The target is a CopG family transcriptional regulator from an unclassified member of the Methanomassiliicoccales, and the binder is a nanobody. Residues are numbered sequentially along each chain as shown.

Target sequence: MTDVTIRGIDDEVYSKFAAEAKKNGKSIGELTTEVMRAFVDRDAPRSYKIQNIDTITVSKSDLDSMDGMVSFANIDELEFMSDVDWQTFKEKVESITNIDKVVIPPSLSKLQVLSRSKNIDAVVQRK

Starting nanobody, the first running best: QVQLQESGGGLVQPGGSLRLSCAASGTIDGLGLMGWYRQAPGKERELVASITRRGYTNYAESVEGRFTISRDNVKNTLYLQMNSLKPEDTAMYYCRDERTDSWGQGTQVTVSS

Folding the sequences together gives this model.
Amino acid sequence: MTDVTIRGIDDEVYSKFAAEAKKNGKSIGELTTEVMRAFVDRDAPRSYKIQNIDTITVSKSDLDSMDGMVSFANIDELEFMSDVDWQTFKEKVESITNIDKVVIPPSLSKLQVLSRSKNIDAVVQRK
Amino acid sequence: QVQLQESGGGLVQPGGSLRLSCAASGTIDGLGLMGWYRQAPGKERELVASITRRGYTNYAESVEGRFTISRDNVKNTLYLQMNSLKPEDTAMYYCRDERTDSWGQGTQVTVSS
């Protein structure tokens, strides 16, 4: 949680904001957080979920064809091809969850992939 | 080619429980990622639950907390424990091997008072 001081807020606008917080049983900090979250999330990138697939191999072009980030879930074997480097992975892969086996190309390290992963049974690093 | 046969469907009262089984034959390397699907009259077939070979599970939001998918890799059998059944769970239930795109013939589950 963060304490901040903001100057120059319009008195009428703030009075209405404070009244709305009280009406809904919220502190000023709680309502401020909600409004800030809504504002910063209003243009959030699209997120795609690829799940319930036995085996899938993912190339750079596969990731680049999506106009947002991709999450992988519930897959027996997930392989990233050698054209998937850290720049591509960082920009396009949101999360990796519940994967029996992840195959990592030489352009990526184990920790780079695992930093966005949860519940991975085996990690195989290609040479 | 894998052959799948479901069993365990039936008529049950709301709040009741059923356990579905899916027996597999014709597999050399065992089953792949497995799923239970259901299709109610007039609706599209939908995924109910899935399970990886190593046992990671995924559930449809409508059944999470009430249904449990499990598997026995020695017997090559898939299970669905269905608790707290509701009338909206009424459907034909199918098992699927996602690796081979093989389907069972289905077992009917009917939940009515």
């Amino acid at each position: 949680m963060t304490d901040v001081t903001i100057r120059g807020i319009d008195d009428e606008v703030y009075s209405k904001f404070a009244a709305e917080a009280k009406k809904n049983g919220k502190s000023i900090g709680e309502l401020t957080t909600e409004v800030m979250r809504a504002f910063v999330d209003r243009d959030a990138p699209r997120s795609y979920k690829i799940q319930n697939i036995d085996t899938i191999t993912v190339s750079k072009s596969d990731l680049d064809s999506m106009d947002g980030m991709v999450s992988f879930a519930n897959i027996d074997e997930l392989e990233f091809m050698s054209d998937v480097d850290w720049q591509t992975f960082k920009e396009k892969v949101e999360s990796i969850t519940n994967i029996d086996k992840v195959v990592i190309p030489p352009s990526l390290s184990k920790l780079q992939v695992l930093s966005r992963s949860k519940n991975i049974d085996a990690v195989v690093q290609r040479k | 080619q894998v052959q799948l046969q479901e069993s365990g469907g039936g008529l049950v009262q709301p709040g009741g429980s059923l356990r579905l089984s899916c027996a597999a034959s014709g597999t050399i390397d065992g089953l792949g990622l497995m799923g239970w699907y259901r299709q109610a009259p007039g609706k599209e077939r939908e995924l109910v639950a899935s399970i990886t070979r190593r046992g990671y599970t995924n559930y449809a939001e409508s059944v999470e907390g009430r249904f449990t998918i499990s598997r026995d890799n020695v017997k090559n059998t898939l299970y669905l424990q269905m608790n707290s059944l509701k009338p909206e769970d009424t459907a034909m239930y199918y098992c699927r091997d996602e690796r081979t795109d093989s389907w069972g013939q289905g077992t009917q589950v009917t939940v009515s008072s």

The structures described here, and every effect on binding, came from a structure prediction model; they are presumably reasonable guesses, but none was measured.

R53P: binding was predicted to deteriorate greatly versus the running best. R53 lay in CDR2 of the nanobody, where its backbone hydrogen-bonded to target D76 and D100 and its side chain packed against D76 in a salt bridge. With P53 the model settled on no reliable placement. Proline carries no charge and restricts the backbone, which probably suited neither role. The starting design remained the running best.

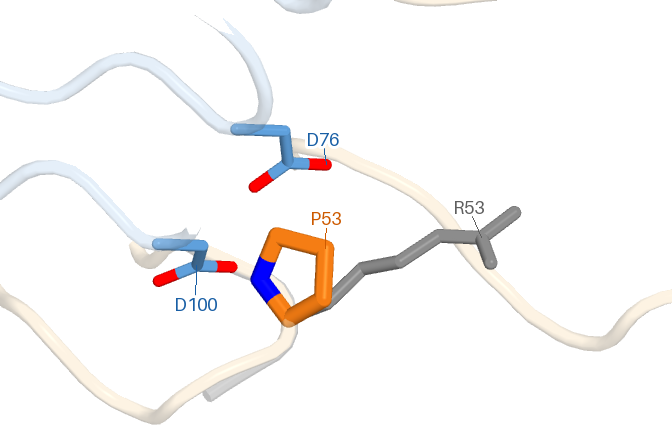
R53P, with the old side chain in gray, the new one in orange and target residues D76 and D100 in blue, the mutant laid onto the earlier pose. In every panel, a dashed line is a polar contact in that particular model; only those that persist from model to model count as bonds in the text.

In comparison to the running best, the binder carrying R54F, N58D and R99N showed a large predicted loss of affinity for the target. In CDR2, R54 had formed a salt bridge with target D121 and packed on D100, while N58 had hydrogen-bonded to Q51 and N52. In CDR3, R99 had packed on D54. The mutant gave no trustworthy pose. Together the mutations removed two positive charges and added a negative one beside an acidic surface, a likely handicap, though their separate effects are unknown. The mutant was dropped.

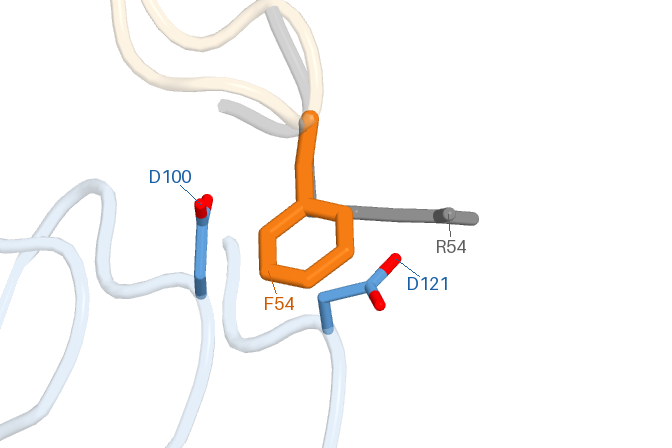
R54F beside target residues D100 and D121, laid onto the earlier pose.

Relative to the running best, G30D, R54A and E98D together were predicted to weaken the association with the target severely. G30, in CDR1, had no steady contact with the target, and E98, in CDR3, only grazed N52 and D54. R54 was the substantial contact, bound to D100 and D121. No dependable interface was modelled for the mutant. Alanine is too short and nonpolar to replace arginine's polar contacts, which may have contributed, but the three mutations were not separated. The starting design stayed in place.

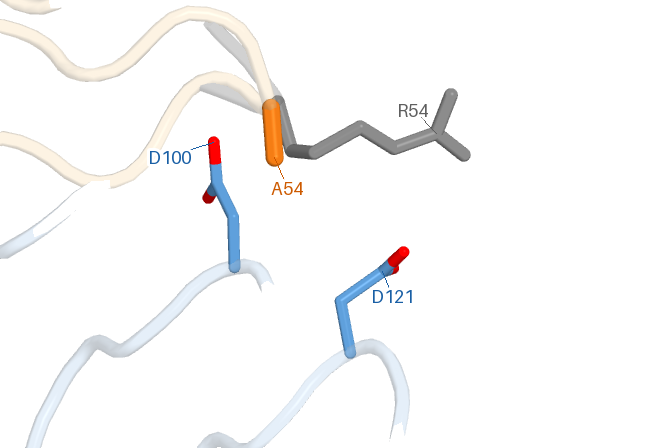
R54A beside target residues D100 and D121, laid onto the earlier pose.

As a result of S50T, Y56K and E98R, predicted affinity decreased sharply. S50 and Y56 both sat in CDR2: the serine hydrogen-bonded to target N52 and N74, and the tyrosine ring packed on N98, I99 and N119. E98 of CDR3 made only marginal contact. The model could not place the mutant with confidence. Lysine has no aromatic ring to cover I99, a plausible part of the loss, although any of the three could have been responsible. None was carried forward.

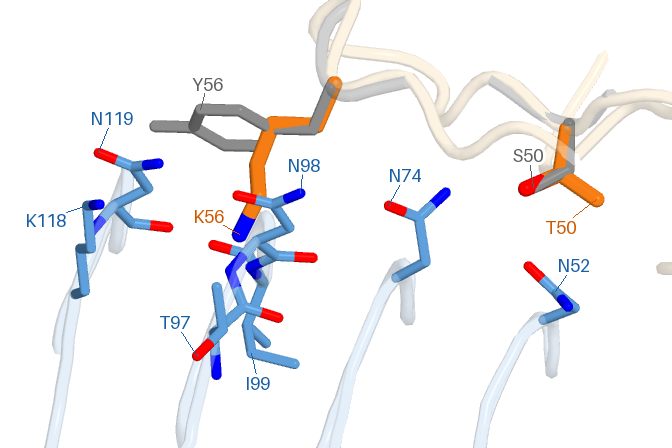
Y56K and S50T, laid onto the earlier pose, with target residues N52, N74, T97, N98, I99, K118 and N119.

Binding with T57F was predicted to worsen greatly. T57, near the end of CDR2, touched the target through its backbone, which hydrogen-bonded to N98. A change of side chain need not abolish such a bond, yet the mutant yielded no convincing pose. Phenylalanine is much larger than threonine, so crowding is the likeliest explanation. T57 was retained.

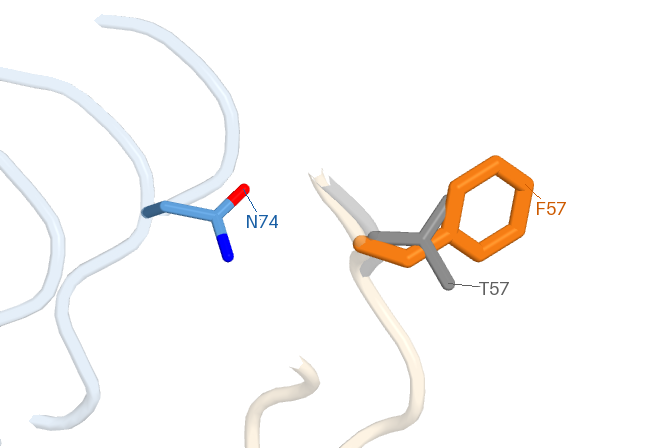
T57F near target residue N74, laid onto the earlier pose.

L33M: binding was predicted to deteriorate by a wide margin versus the running best. L33, in CDR1, packed on target N52, D54 and I75, while its backbone hydrogen-bonded to D54 and D76. M33 left the model without a reliable interface. Both side chains are hydrophobic, so lost greasiness cannot be the reason; methionine's longer, unbranched shape may simply have fitted less well. L33 stayed.

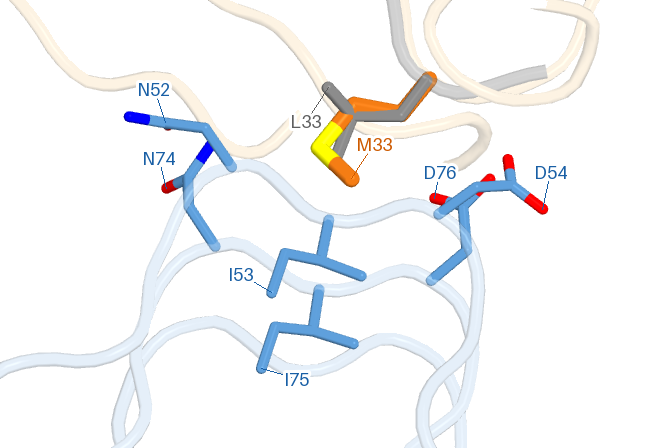
L33M among target residues N52, I53, D54, N74, I75 and D76, laid onto the earlier pose.

In comparison to the running best, the binder carrying I51L, R53Q and Y56T showed a large predicted loss of affinity for the target. All three positions belonged to CDR2. I51 made only slight contact with target N74, whereas R53 formed the salt bridge with D76 and Y56 covered N98, I99 and N119. The mutant had no confidently modelled contacts. Glutamine lacks arginine's charge and threonine lacks tyrosine's ring, so both larger contacts were probably impaired, but the blame cannot be divided. The starting design was kept.

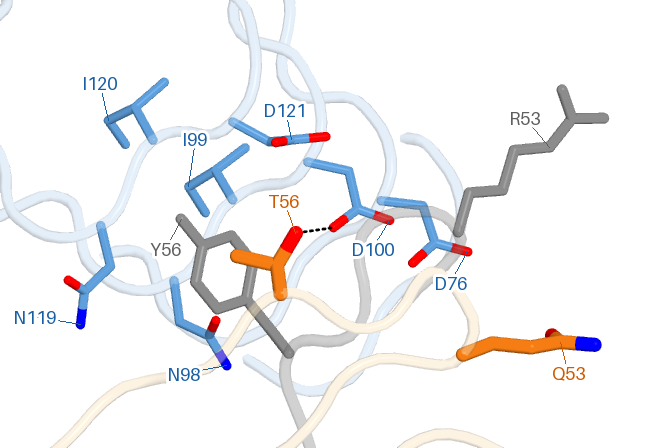
Y56T and R53Q with target residues D76, N98, I99, D100, N119, I120 and D121.

Relative to the running best, E98S was predicted to strengthen the association with the target. E98, in CDR3, had lightly touched target N52 and D54; S98 lightly touched I53 and D54 instead. Elsewhere L33 lost its packing on D54 and I75, and L47, a framework residue, lost its packing on N52. The contact list therefore does not account for the gain. One plausible inference is that removing a negative charge near D54 relieved repulsion. The mutant became the new running best.

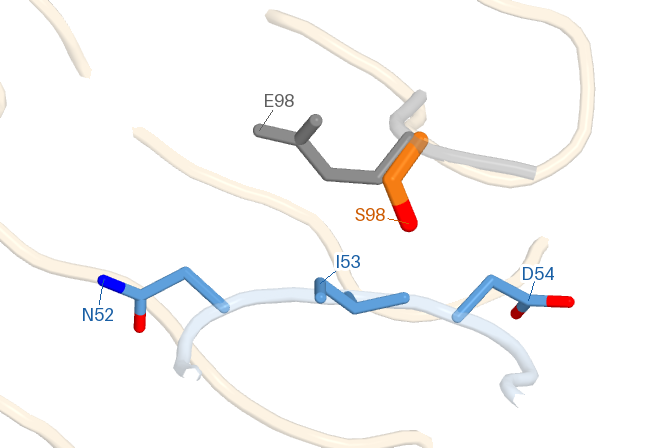
E98S beside target residues N52, I53 and D54.

As a result of S50R, predicted affinity decreased sharply. In the new running best, S50 of CDR2 hydrogen-bonded to target N52. With R50 that contact was no longer confidently modelled, nor was the rest of the interface. Positive charge might seem welcome near so many aspartates, but arginine is far bulkier than serine and probably did not fit here. S50 was restored.

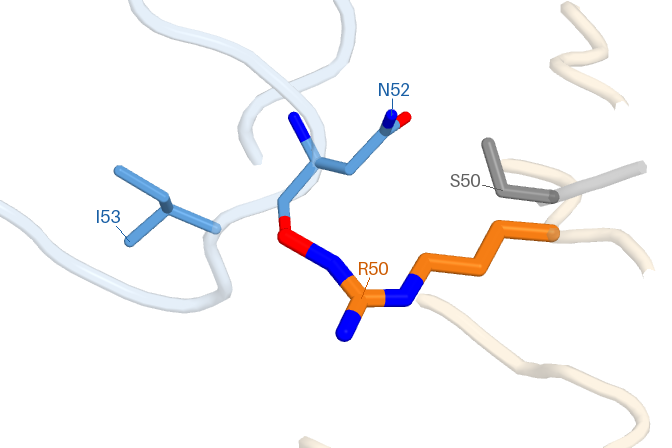
S50R beside target residues N52 and I53.

Binding with Y56F, S98G and R99K was predicted to improve. In CDR2, F56 kept the tyrosine's packing on target N98, I99 and N119. In CDR3, G98 touched D54 only lightly, and K99 packed against that aspartate less closely than R99 had. R53 also lost its packing on D76. The contacts do not explain the improvement, and no single mutation can claim it. What they do show is that an aromatic ring without a hydroxyl could maintain the contact at position 56. All three mutations were carried forward.

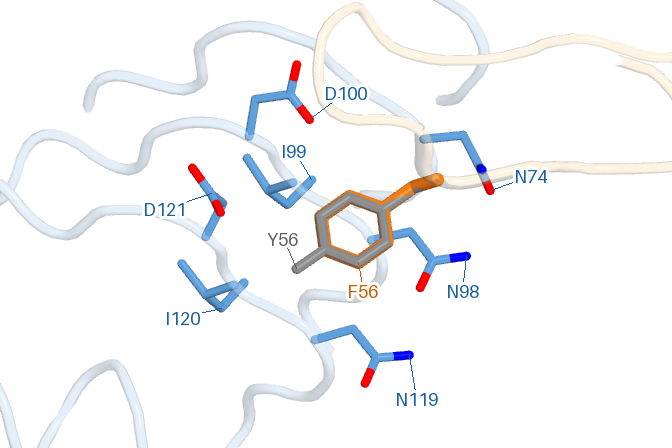
Y56F with target residues N74, N98, I99, D100, N119, I120 and D121.

S50D: binding was predicted to deteriorate greatly versus the running best. S50 was still hydrogen-bonded to target N52 from CDR2. Aspartate is not much larger than serine and can also hydrogen-bond, yet the mutant produced no credible pose. Its negative charge, facing a surface rich in aspartates, is the probable liability. S50 remained.

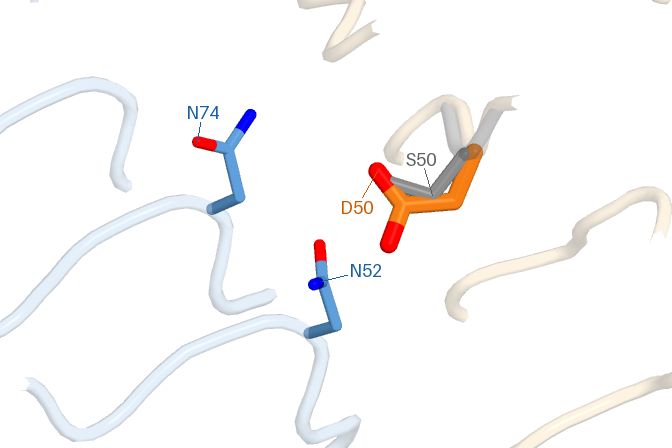
S50D beside target residues N52 and N74, laid onto the earlier pose.

In comparison to the running best, the binder carrying L33R, S50G and N58W showed a large predicted loss of affinity for the target. L33 of CDR1 packed on target N52; in CDR2, S50 hydrogen-bonded to N52, and N58 hydrogen-bonded to N52 and packed on N74. All three contacts disappeared from any confident prediction. Glycine has no side chain with which to replace serine's hydrogen bond, and arginine and tryptophan are both much bulkier than what they replaced. Which change mattered most cannot be told. All were discarded.

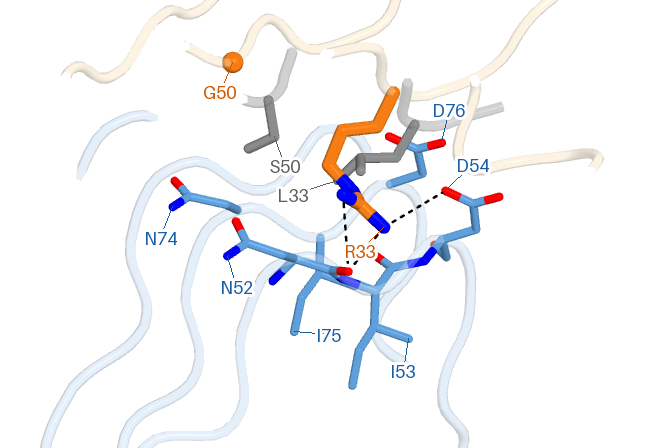
L33R and S50G with target residues N52, I53, D54, N74, I75 and D76.

Relative to the running best, T52G, R54K and F56R together were predicted to weaken the association with the target severely. This time the model did show an interface, but a shifted one. In CDR2, T52 had packed on target N74 and D100 and hydrogen-bonded to D100; G52 only brushed D76. K54 lost the salt bridge with D121 and kept a faint contact with D100. R56 gained a salt bridge with D76 and several hydrogen bonds, while R53 lost its backbone bonds to D76 and D100. The new polar contacts evidently did not compensate in the prediction. The running best was unchanged.

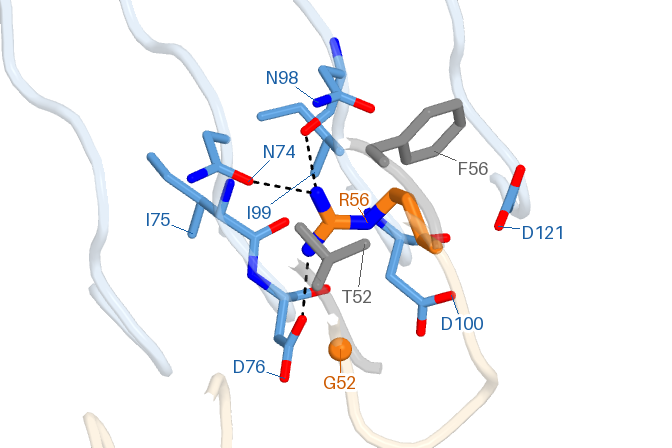
F56R and T52G with target residues N74, I75, D76, N98, I99, D100 and D121.

As a result of R54S, F56N and G98K, predicted affinity decreased sharply. S54 retained the backbone hydrogen bond to target D100 and added side-chain bonds to D100 and D121, but no longer packed on D121. N56 hydrogen-bonded to D100 and D121, yet packed only on N98, leaving I99 and N119. In CDR3, K98 gained contact with N52. Losing the aromatic surface at position 56 may have outweighed these polar gains, though the mutations were not tested apart. None was retained.

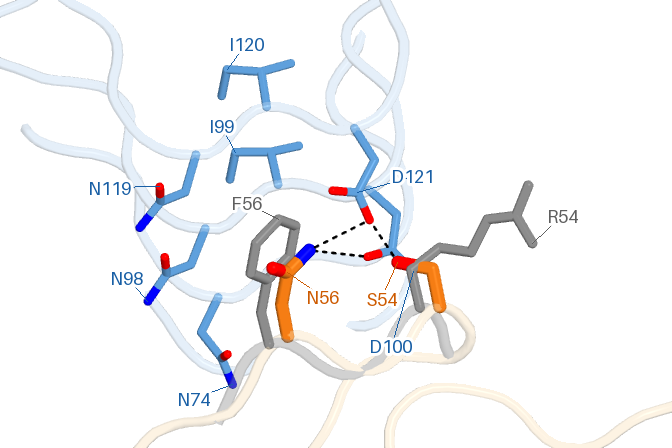
F56N and R54S with target residues N74, N98, I99, D100, N119, I120 and D121.

Binding with T52Y was predicted to worsen greatly. T52, in CDR2, packed on target N74 and D100 and hydrogen-bonded to D100. Tyrosine also has a hydroxyl, but the model found no dependable placement for the mutant. The large ring probably demanded more room than this position offered. T52 was kept.

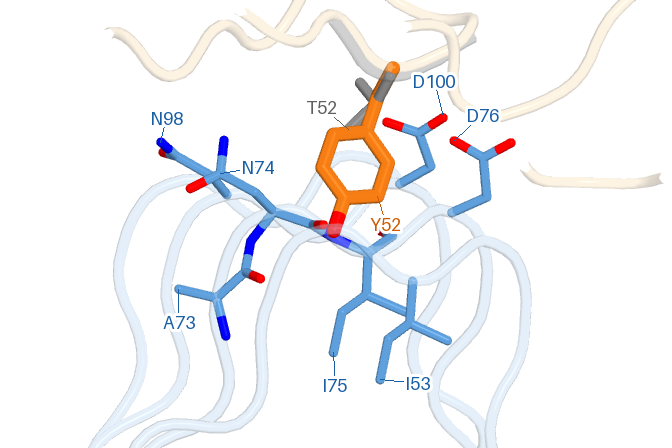
T52Y among target residues I53, A73, N74, I75, D76, N98 and D100, laid onto the earlier pose.

G32T: binding was predicted to deteriorate by a wide margin versus the running best. G32, in CDR1, had only skimmed target D54 and D76. T32 packed on both and hydrogen-bonded to D54, and N58 gained a hydrogen bond to Q51. The backbone of T57 exchanged its hydrogen bond to N74 for one to N98. By contacts alone this looked favorable, so the listed interactions do not explain the loss; the added bulk may have imposed a cost they do not reveal. G32 was restored.

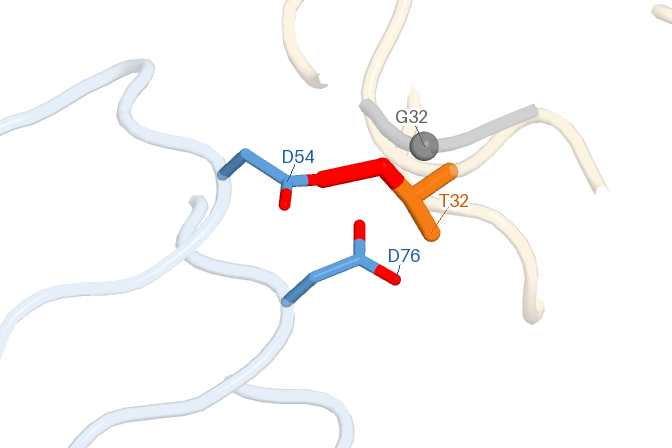
G32T beside target residues D54 and D76.

In comparison to the running best, the binder carrying R54N showed a predicted gain in affinity for the target. N54 gave up the arginine's salt bridge with target D121 but hydrogen-bonded to it instead, and preserved both the packing on D100 and D121 and the backbone hydrogen bond to D100. Elsewhere, L33 gained packing on I53 and N58 a hydrogen bond to Q51. A short, neutral, polar side chain apparently sufficed here, even against two aspartates. The mutant became the running best.

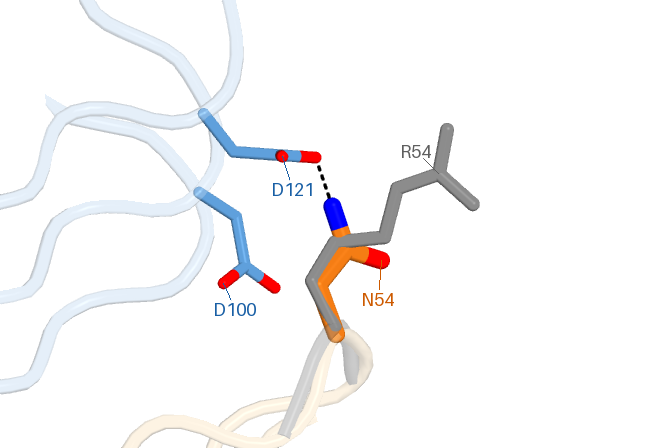
R54N beside target residues D100 and D121.

Relative to the running best, N54E was predicted to weaken the association with the target severely. N54 had hydrogen-bonded to target D121 and packed on D100 and D121 from CDR2. No confident interface was modelled with E54. Glutamate is polar too, but its negative charge would probably be repelled by those two aspartates. N54 was retained.

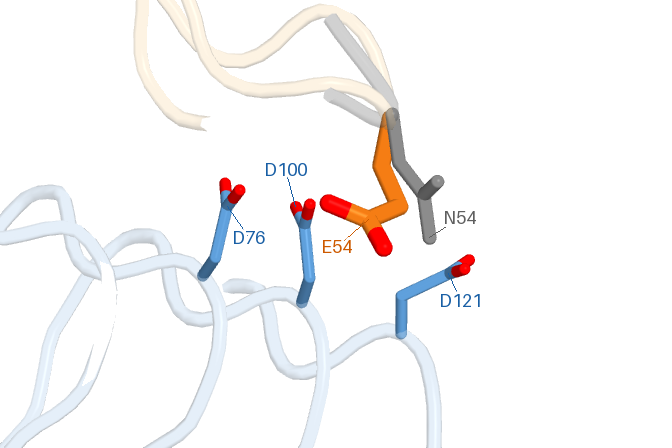
N54E with target residues D76, D100 and D121, laid onto the earlier pose.

As a result of F56Y, predicted affinity held about level. Y56 preserved the phenylalanine's packing on target N98, I99, N119 and D121, and its side chain added hydrogen bonds to D121 and to the backbone of N119. Meanwhile T52 lost its packing on D100. The extra bonds brought no net predicted benefit, perhaps because the ring supplied most of what mattered. With no improvement, F56 stayed in the running best.

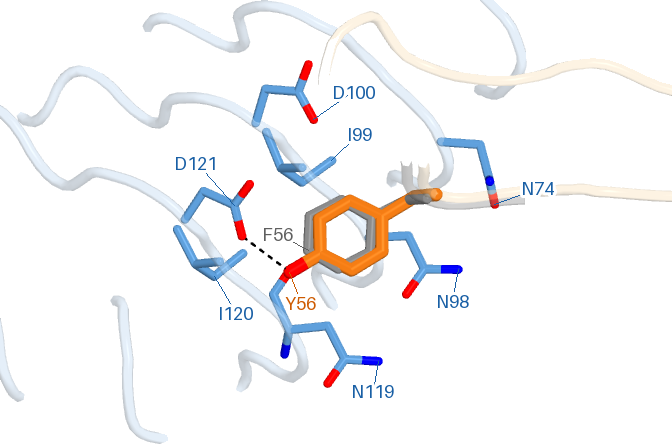
F56Y with target residues N74, N98, I99, D100, N119, I120 and D121.

The best design overall was therefore the one carrying R54N, Y56F, E98G and R99K relative to the start. It was predicted to bind far better than the starting nanobody, with a confidently modelled interface.

Final nanobody: QVQLQESGGGLVQPGGSLRLSCAASGTIDGLGLMGWYRQAPGKERELVASITRNGFTNYAESVEGRFTISRDNVKNTLYLQMNSLKPEDTAMYYCRDGKTDSWGQGTQVTVSS

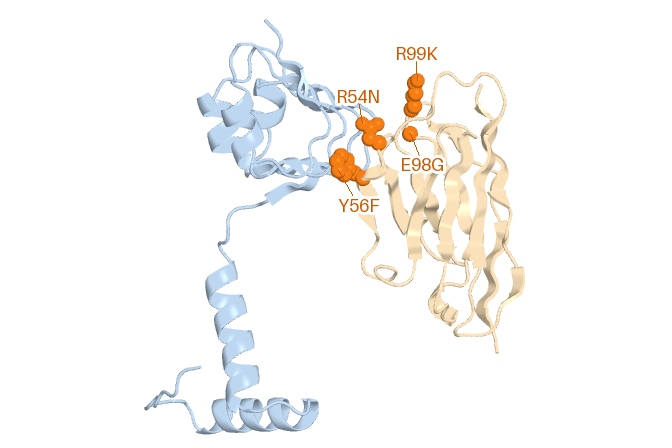
The whole final complex, with the target in pale blue, the binder in pale orange and the side chains that differ from the start as orange spheres.

What this target wanted, according to the predictions, was a closely fitted CDR2 supported by CDR1, set against loops rich in asparagine and aspartate. Position 56 favored an aromatic ring over N98, I99 and N119: phenylalanine and tyrosine were about equal, while lysine, threonine, arginine and asparagine appeared only in failed combinations. Position 54 favored a polar side chain that could reach D100 and D121 without negative charge. Asparagine surpassed arginine, and glutamate failed on its own.

Positions 50 and 52 favored the small, hydroxyl-bearing serine and threonine. Arginine and aspartate each failed alone at 50, as did tyrosine at 52; glycine fared badly at both, but only alongside other mutations. R53 was best left alone, since proline failed there by itself and glutamine failed in company. T57 did not tolerate phenylalanine. N58 bonded to Q51 and N52, and its replacements, aspartate and tryptophan, failed only in combinations.

In CDR1, L33 called for leucine specifically, as even methionine failed, and G32 was better without a side chain, although the contacts did not show why. L47 packed on N52 but was never varied. In CDR3, replacing E98 with serine helped by itself; glycine there and lysine at 99 belonged to a successful trio, so their individual worth remains uncertain.

The predictions thus favor preserving the aromatic contact at 56, keeping side chains compact at 32, 50, 52 and 57, and avoiding new negative charge opposite the aspartates. They also caution against counting contacts: G32T gained several and was still predicted to bind far worse.